# Fitting a minibinder to a hydrogenase chaperone

How can a small helical protein cover a surface that mixes oily side chains, charged groups and exposed backbone? Burying nonpolar atoms is favorable if the shapes match, but polar groups that give up their water need new partners. Here that surface belongs to a hydrogenase formation chaperone of the HypC/HybG/HupF family.

Target sequence: MCLAIPARVVEINGSNAKVDFGGAFRNVNVSLVDAKKDDYVLVHAGYAIQVMDEKEANETLKLWEEMLGK

Starting minibinder, 75 residues: SQEEAEERDVFRAILEVVEAAMPSAVAMLRELARRIERLARKHGMSEGRLSELVPRLMADVEDELARRAERKANQ

Computed backbone of the complex, before any changes:
């Protein structure tokens, strides 16, 4: 289990994707999942390990925002 | 410096929560919230500072975990 804000896929290049990790861009390996642009993924150790649908991602982001007092 | 101490403490808190093998993402986020609240009081950090710092340091922790995983795979 990883601690992550759902990262939004911005661009996919083969086995790698650029993701928006809560305002920080990172490159992650997406070979373990079937991710597409604008999907939300959970990242662990440089790999996307789960693709979340929009509903699940929004619920997790809402909890994240509550944690930061927003 | 104070900023360095803030970043070090937040980075460590995130890493410790990730490594604690929490039973769910919700449990992990709630534990992180408790630790972040304590650190915000300790250092006098504003919500604006936290909103900038925490997402960046989460990404930095994932970068560190990726580096550790690569080193282990190359042994």
């Amino acid at each position: 289990m990883c601690l992550a804000i759902p990262a939004r896929v911005v661009e996919i290049n083969g086995s790698n994707a650029k993701v928006d990790f809560g305002g920080a861009f990172r490159n992650v390996n997406v070979s373990l999942v079937d991710a597409k642009k604008d999907d939300y993924v959970l990242v662990h150790a440089g790999y996307a390990i789960q693709v979340m649908d929009e509903k699940e991602a929004n619920e997790t982001l809402k909890l994240w925002e509550e944690m930061l007092g927003k | 410096s104070q900023e360095e101490a803030e970043e070090r403490d937040v980075f460590r808190a995130i890493l410790e929560v990730v490594e604690a093998a929490m039973p769910s993402a919700v449990a992990m986020l709630r534990e992180l919230a408790r630790r972040i609240e304590r650190l915000a009081r300790k250092h006098g950090m504003s919500e604006g500072r936290l909103s900038e710092l925490v997402p960046r340091l989460m990404a930095d922790v994932e970068d560190e975990l990726a580096r550790r995983a690569e080193r282990k795979a190359n042994q």

Every structure and binding verdict below is computed, not measured. Each variant mutates the binder in the best design so far, called the incumbent, and is compared with it.

## 1. Ser24 to Phe

Which is predicted to bind more strongly, the Ser24 to Phe variant or the starting design?

Result: The starting design, which stays. The mutation replaces a small polar loop residue with an aromatic ring. Neither design can be placed reliably on the target, so contacts cannot explain the difference.

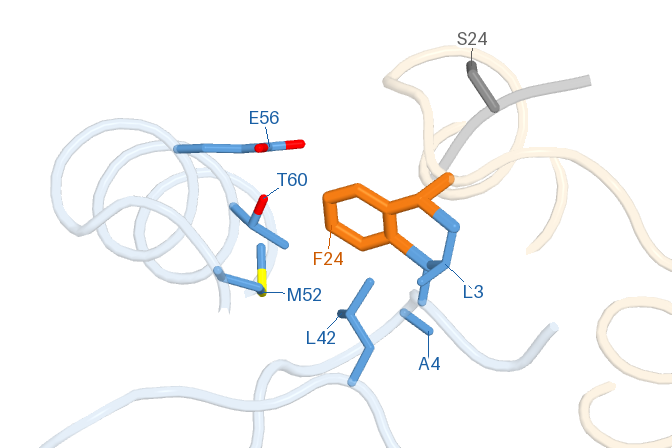
Ser24 to Phe near target Leu3, Ala4 and Leu42, with the old binder laid onto the new pose (old side chain gray, new orange, target residues blue). Throughout, dashed lines are the polar contacts of just the one model drawn; the text follows the consensus of the predictions, so the two can differ.

## 2. Ala21 to Gly

If we change Ala21 to Gly, does the binder hold the target any differently?

Result: Yes, its predicted hold improves, and Gly21 is carried forward. The binder now takes a definite position, with this loop residue grazing target Cys2 and Leu3. Glycine allows backbone angles that alanine disfavors, which may help the loop settle.

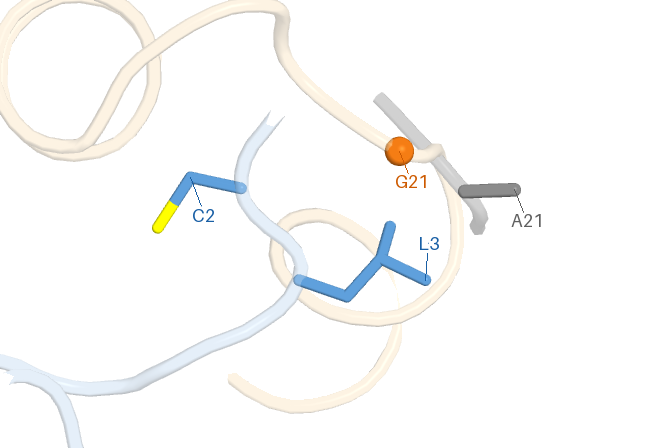
Ala21 to Gly, with target Cys2 and Leu3.

## 3. Leu32 to Phe

Does Leu32 to Phe weaken binding?

Result: Yes, in the prediction it does, so leucine stays. From the binder's second helix, Leu32 rests against target Met67; with phenylalanine, the binder's placement becomes uncertain. Both residues are hydrophobic, which suggests that the broad, rigid ring is a poorer fit.

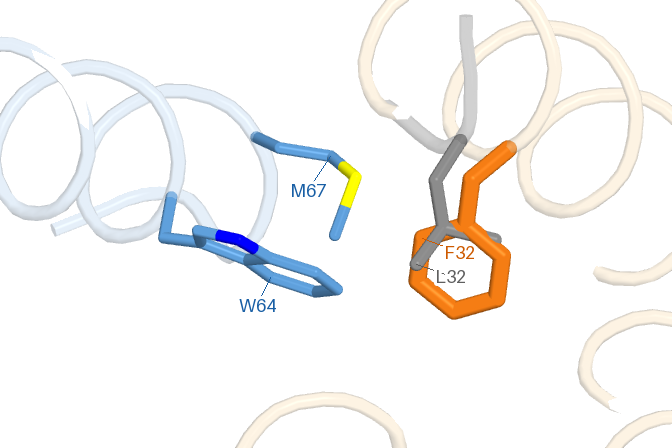
Leu32 to Phe, with target Trp64 and Met67.

## 4. Ser51 to Arg

What is the call on Ser51 to Arg: keep, cut or indifferent?

Result: Keep; predicted binding improves. In the binder's third helix, serine hydrogen-bonds to the backbone of target Leu68, whereas arginine packs against that residue.

Elsewhere, binder Arg30 gains a salt bridge to target Glu59, binder Glu47 a hydrogen bond to the target's Lys70 backbone, and binder Pro55 a contact with target Gly23. Binder Val26, Met28 and Ile36 lose contacts. The benefit may come from this wider resettling more than from the added charge.

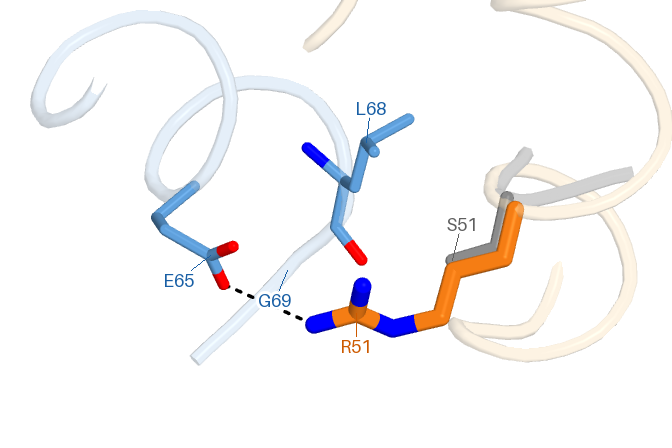
Ser51 to Arg, with target Glu65, Leu68 and Gly69.

## 5. Glu62 to Arg

Does Glu62 to Arg tend to improve or spoil binding?

Result: It spoils predicted binding severely and is dropped. Glu62, in the binder's third helix, lies against target Phe21, Val43 and His44 and hydrogen-bonds to the backbone of target Ala45 and Gly46. A carboxylate accepts bonds from backbone NH groups and arginine's side chain cannot, which may be why no dependable complex emerges.

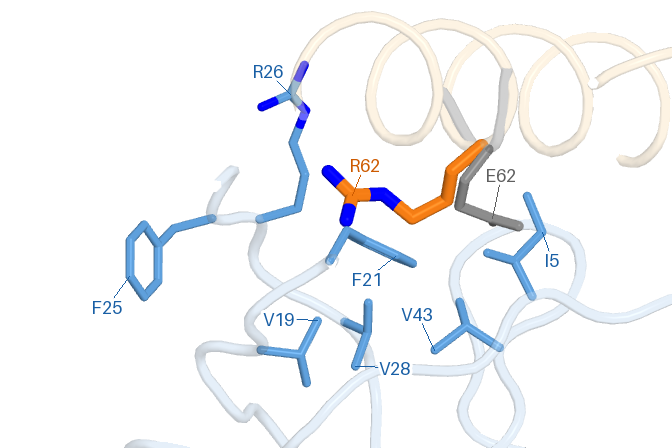
Glu62 to Arg, laid onto the earlier design's pose, with target Phe21, Arg26 and Val43.

## 6. Pro55 to Leu

Rank Pro55 to Leu against the incumbent: which binds more strongly?

Result: The incumbent, by a wide predicted margin. Pro55, in the binder's third helix, nestles against target Gly22, Gly23 and Leu68, while the variant has no settled placement. Glycines allow a close approach, which probably suits a compact ring better than a projecting leucine.

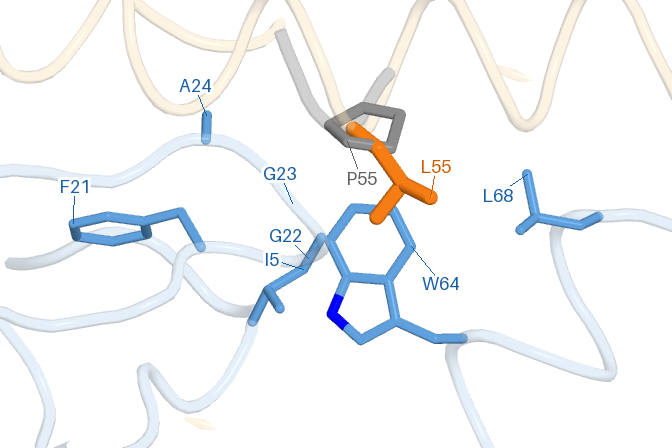
Pro55 to Leu, with target Gly22, Gly23 and Leu68.

## 7. Asp63 to Ile

If we swap in Asp63 to Ile, does the binder's hold change?

Result: Yes, the modelled hold is far weaker, so aspartate stays. Asp63, also in the binder's third helix, forms a salt bridge with Arg26 on a target strand. Isoleucine offers that charge no partner, a likely reason the variant fails to dock convincingly.

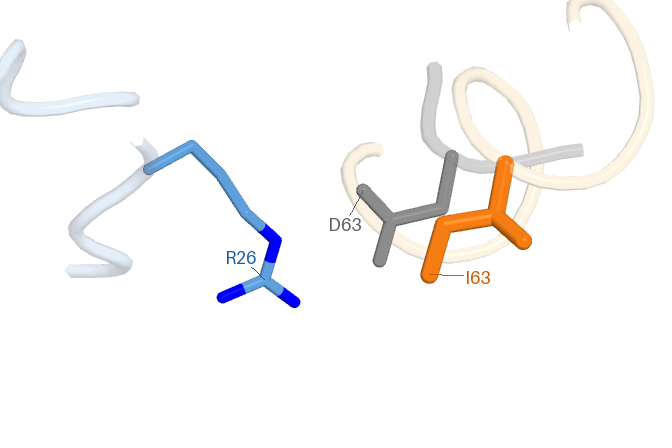
Asp63 to Ile, with target Arg26.

## 8. Met22 to Glu

Does Met22 to Glu weaken binding?

Result: Yes, predicted binding falls, and methionine stays. This binder loop residue shares a backbone-to-backbone hydrogen bond with target Cys2, but glutamate makes no lasting contact. Since that bond uses no side-chain atoms, the new charge may act by shifting the loop. Binder Glu47 also loses its hydrogen bond, though binder Ile36 regains target Met67.

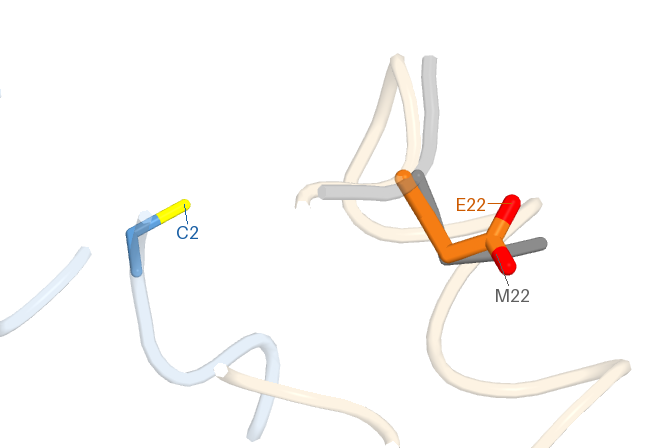
Met22 to Glu, with target Cys2.

## 9. Val61 to Ile

Keep, cut or indifferent: where does Val61 to Ile fall?

Result: Cut; computed binding worsens. Val61, in the binder's third helix, packs against target Ile5, whereas isoleucine only brushes target Leu3. Binder Val18 loses that same Ile5, and binder Met22 and Glu47 lose their hydrogen bonds. Binder Met28 and Ile36 gain contacts, but the extra carbon seems to unseat the target's N-terminal segment.

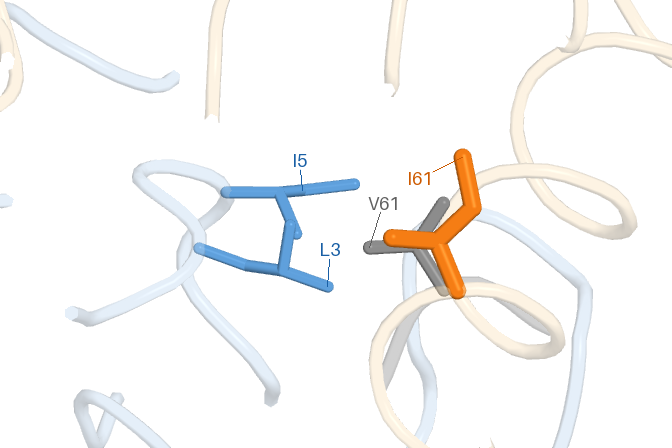
Val61 to Ile, with target Leu3 and Ile5.

## 10. Ala66 to Tyr

Would you expect Ala66 to Tyr to improve binding or spoil it?

Result: It is predicted to spoil it badly, so the incumbent stands. Late in the binder's third helix, Ala66 sits against Ala45 in a target loop. With tyrosine, no trustworthy arrangement is found, perhaps because the ring lacks room.

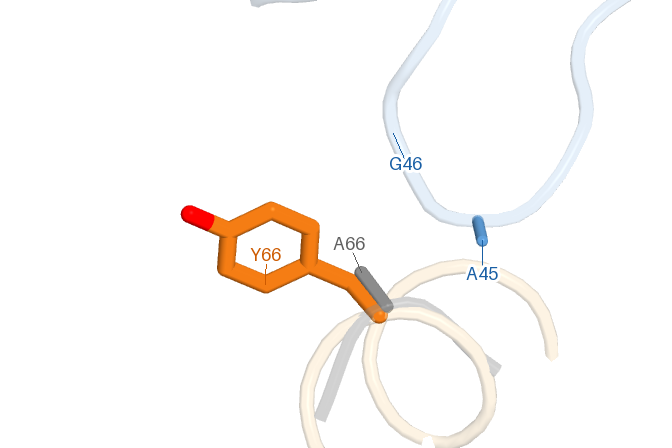
Ala66 to Tyr, with target Ala45 and Gly46.

## 11. Leu29 to Met

Which binds more strongly, the Leu29 to Met variant or the incumbent?

Result: The variant is predicted to be stronger and takes over. Leu29, in the binder's second helix, touches target Pro6, Thr60 and Leu63. Methionine keeps these and adds target Trp64 and Met67, probably because its flexible, unbranched chain reaches farther along the hydrophobic face of the target helix. Binder Ile36 also regains target Met67, while binder Glu47 loses its hydrogen bond.

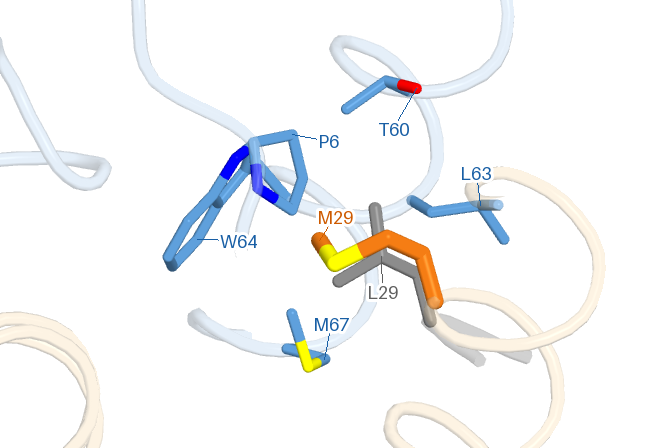
Leu29 to Met, with target Pro6, Thr60, Leu63, Trp64 and Met67.

## 12. Ala66 to Leu

With Ala66 to Leu, does the binder hold on any differently?

Result: Yes, its predicted hold loosens, and alanine stays. Leucine still meets target Ala45, but binder Met29 loses target Met67 and binder Pro55 loses target Leu68. Gains elsewhere, including a salt bridge from binder Arg51 to target Glu65, do not compensate. Together with the tyrosine variant, this suggests little tolerance for bulk.

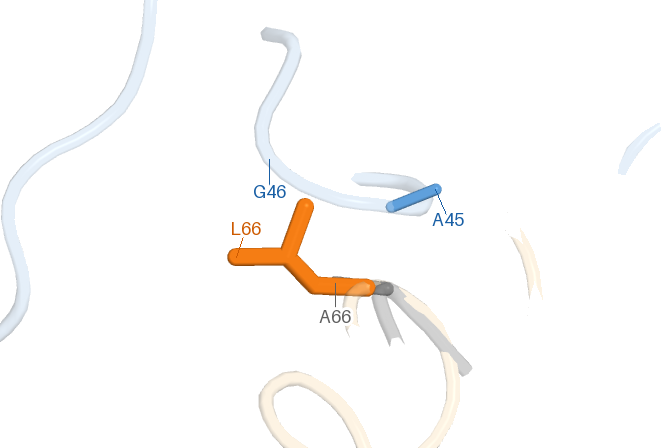
Ala66 to Leu, with target Ala45 and Gly46.

## 13. Glu62 to Lys

Does Glu62 to Lys weaken binding?

Result: Yes, greatly in the prediction, so glutamate stays. In the incumbent it packs against target Ile5, Phe21 and Val43 and bonds to the target backbone at Ala45 and Gly46. Lysine, like arginine, leaves the docking unresolved, supporting the inference that this spot needs a negatively charged hydrogen-bond acceptor.

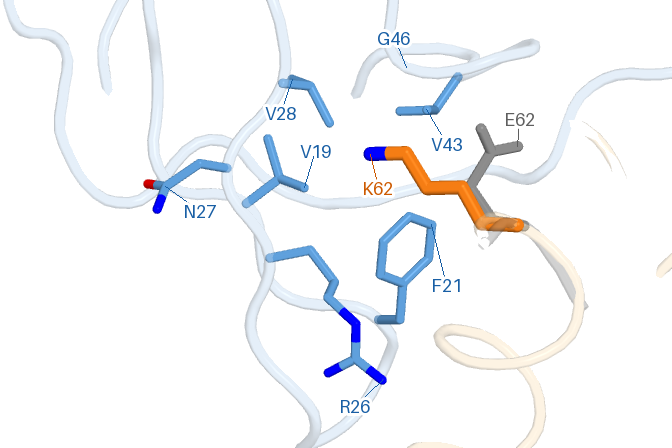
Glu62 to Lys, laid onto the earlier design's pose, with target Phe21, Val43 and Gly46.

## 14. Arg51 to Ile and Pro55 to Leu

What is the call on Arg51 to Ile with Pro55 to Leu: keep, cut or indifferent?

Result: Cut; predicted binding is far worse. Both original residues touch target Leu68, and the proline also fits against target Gly22, Gly23 and Ala24. The variant cannot be placed with confidence. Pro55 to Leu alone does similar damage in an earlier incumbent, so it may suffice here; the isoleucine's own effect is unknown.

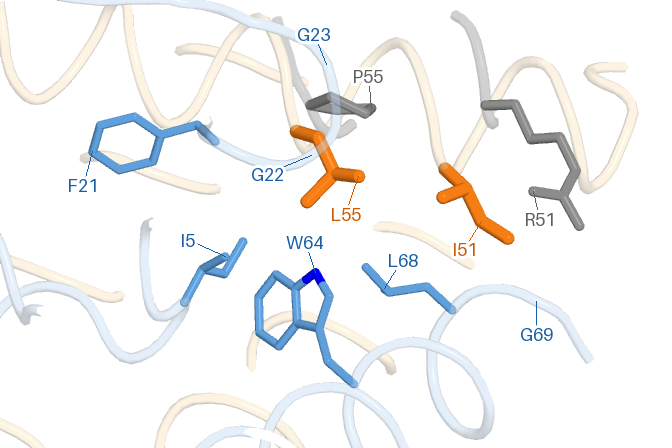
Pro55 to Leu and Arg51 to Ile, with target Gly22, Gly23, Leu68 and Gly69.

## 15. Arg51 to Glu and Leu65 to Tyr

Do Arg51 to Glu and Leu65 to Tyr together tend to improve or spoil binding?

Result: They improve predicted binding, and both are carried forward. In the binder's third helix, Leu65 only skims target Leu3 and Ala45, whereas tyrosine packs against target His44. Binder Glu62 also regains packing with target Ala45. Binder position 51 goes from packing against target Leu68 to lightly touching it and target Lys70. Contact between the tyrosine and histidine rings could help, but neither mutation is tested alone, so neither can claim the credit.

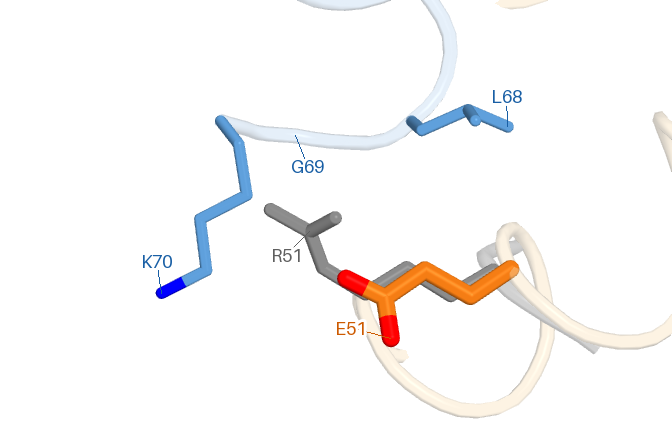
Arg51 to Glu, with target Leu68, Gly69 and Lys70.

## 16. Ala33 to Lys

Rank Ala33 to Lys against the incumbent: which binds more strongly?

Result: Neither; the predictions are about equal, and alanine stays. From the binder's second helix, lysine keeps alanine's contact with target Met67 and adds target Glu66, while binder Met29 loses its own contact with that methionine. Gain and loss may cancel.

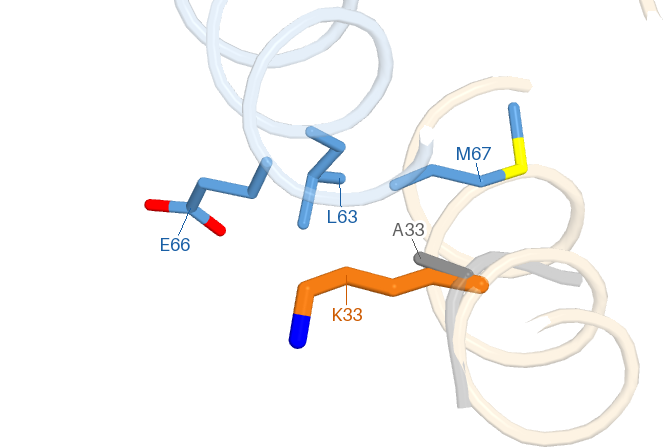
Ala33 to Lys, with target Leu63, Glu66 and Met67.

## 17. Glu47 to Ser and Ala59 to Leu

If we swap in Glu47 to Ser and Ala59 to Leu, does the hold change?

Result: Yes, the predicted hold drops sharply, and neither is kept. Both lie in the binder's third helix. Serine still touches target Gly69, and leucine adds target Ala24 to alanine's partners, Phe21 and Arg26.

Binder Met28, Glu51 and Val54 gain contacts, but binder Val18, Met22 and Met29 lose target Ile5, Cys2 and Met67, respectively. The larger leucine might tilt the binder, although the two mutations' effects cannot be separated.

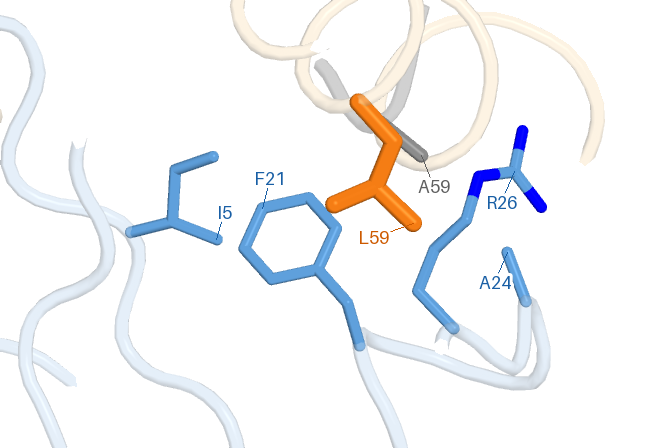
Ala59 to Leu, with target Ile5, Phe21, Ala24 and Arg26.

## 18. Met29 to Val

Does Met29 to Val weaken binding?

Result: Yes, computed binding is far weaker, so methionine stays. It spans target Pro6, Leu63, Trp64 and Met67, whereas valine leaves the binder without a reliable position. Valine is probably too short to bridge this patch, and branching next to the backbone also suits helices less well.

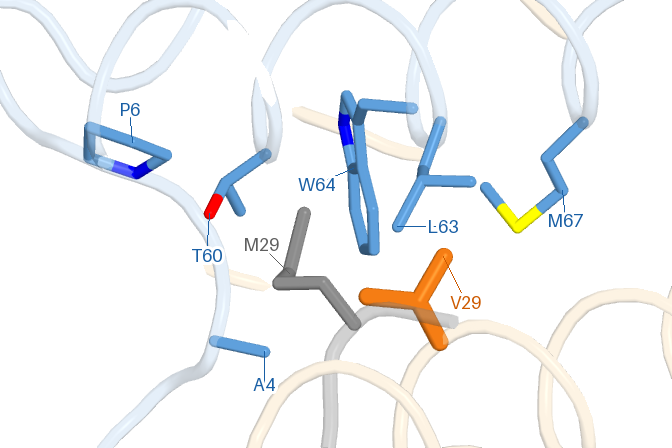
Met29 to Val, with target Pro6, Leu63, Trp64 and Met67.

## What this target wants from a binder

The best design differs from the start by Ala21 to Gly, Leu29 to Met, Ser51 to Glu and Leu65 to Tyr. Its predicted binding is far better, and its interface is modelled with confidence.

Final sequence: SQEEAEERDVFRAILEVVEAGMPSAVAMMRELARRIERLARKHGMSEGRLEELVPRLMADVEDEYARRAERKANQ

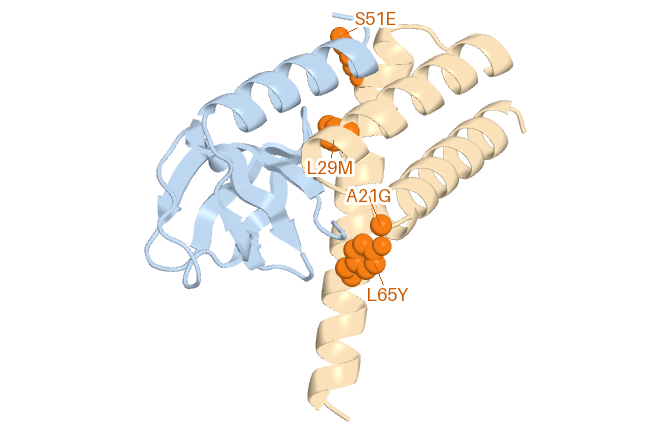
The final complex, with the target pale blue, the binder pale orange and side chains that differ from the start as orange spheres.

The predictions favor two acidic anchors on the binder's third helix: Glu62 for the target backbone at Ala45 and Gly46, and Asp63, joined by Asp60, for target Arg26. They also favor nonpolar cover for the target helix bearing Leu63, Trp64 and Met67, supplied by a long, flexible binder Met29 alongside Leu32, Ile36 and Met58.

Where the chains approach closely, the models prefer compact binder residues: Gly21, Pro55, Val61, Ala66 and possibly Ala59. Binder Met22 maintains a backbone bond to target Cys2, binder position 33 tolerates lysine, and binder Glu51 and Tyr65 are supported only as a pair.

On the binder, the predictions argue against positive charge at 62, losing the acid at 63, adding one at 22, a short branched chain at 29, phenylalanine at 24 or 32, and extra bulk at 55, 61 or 66.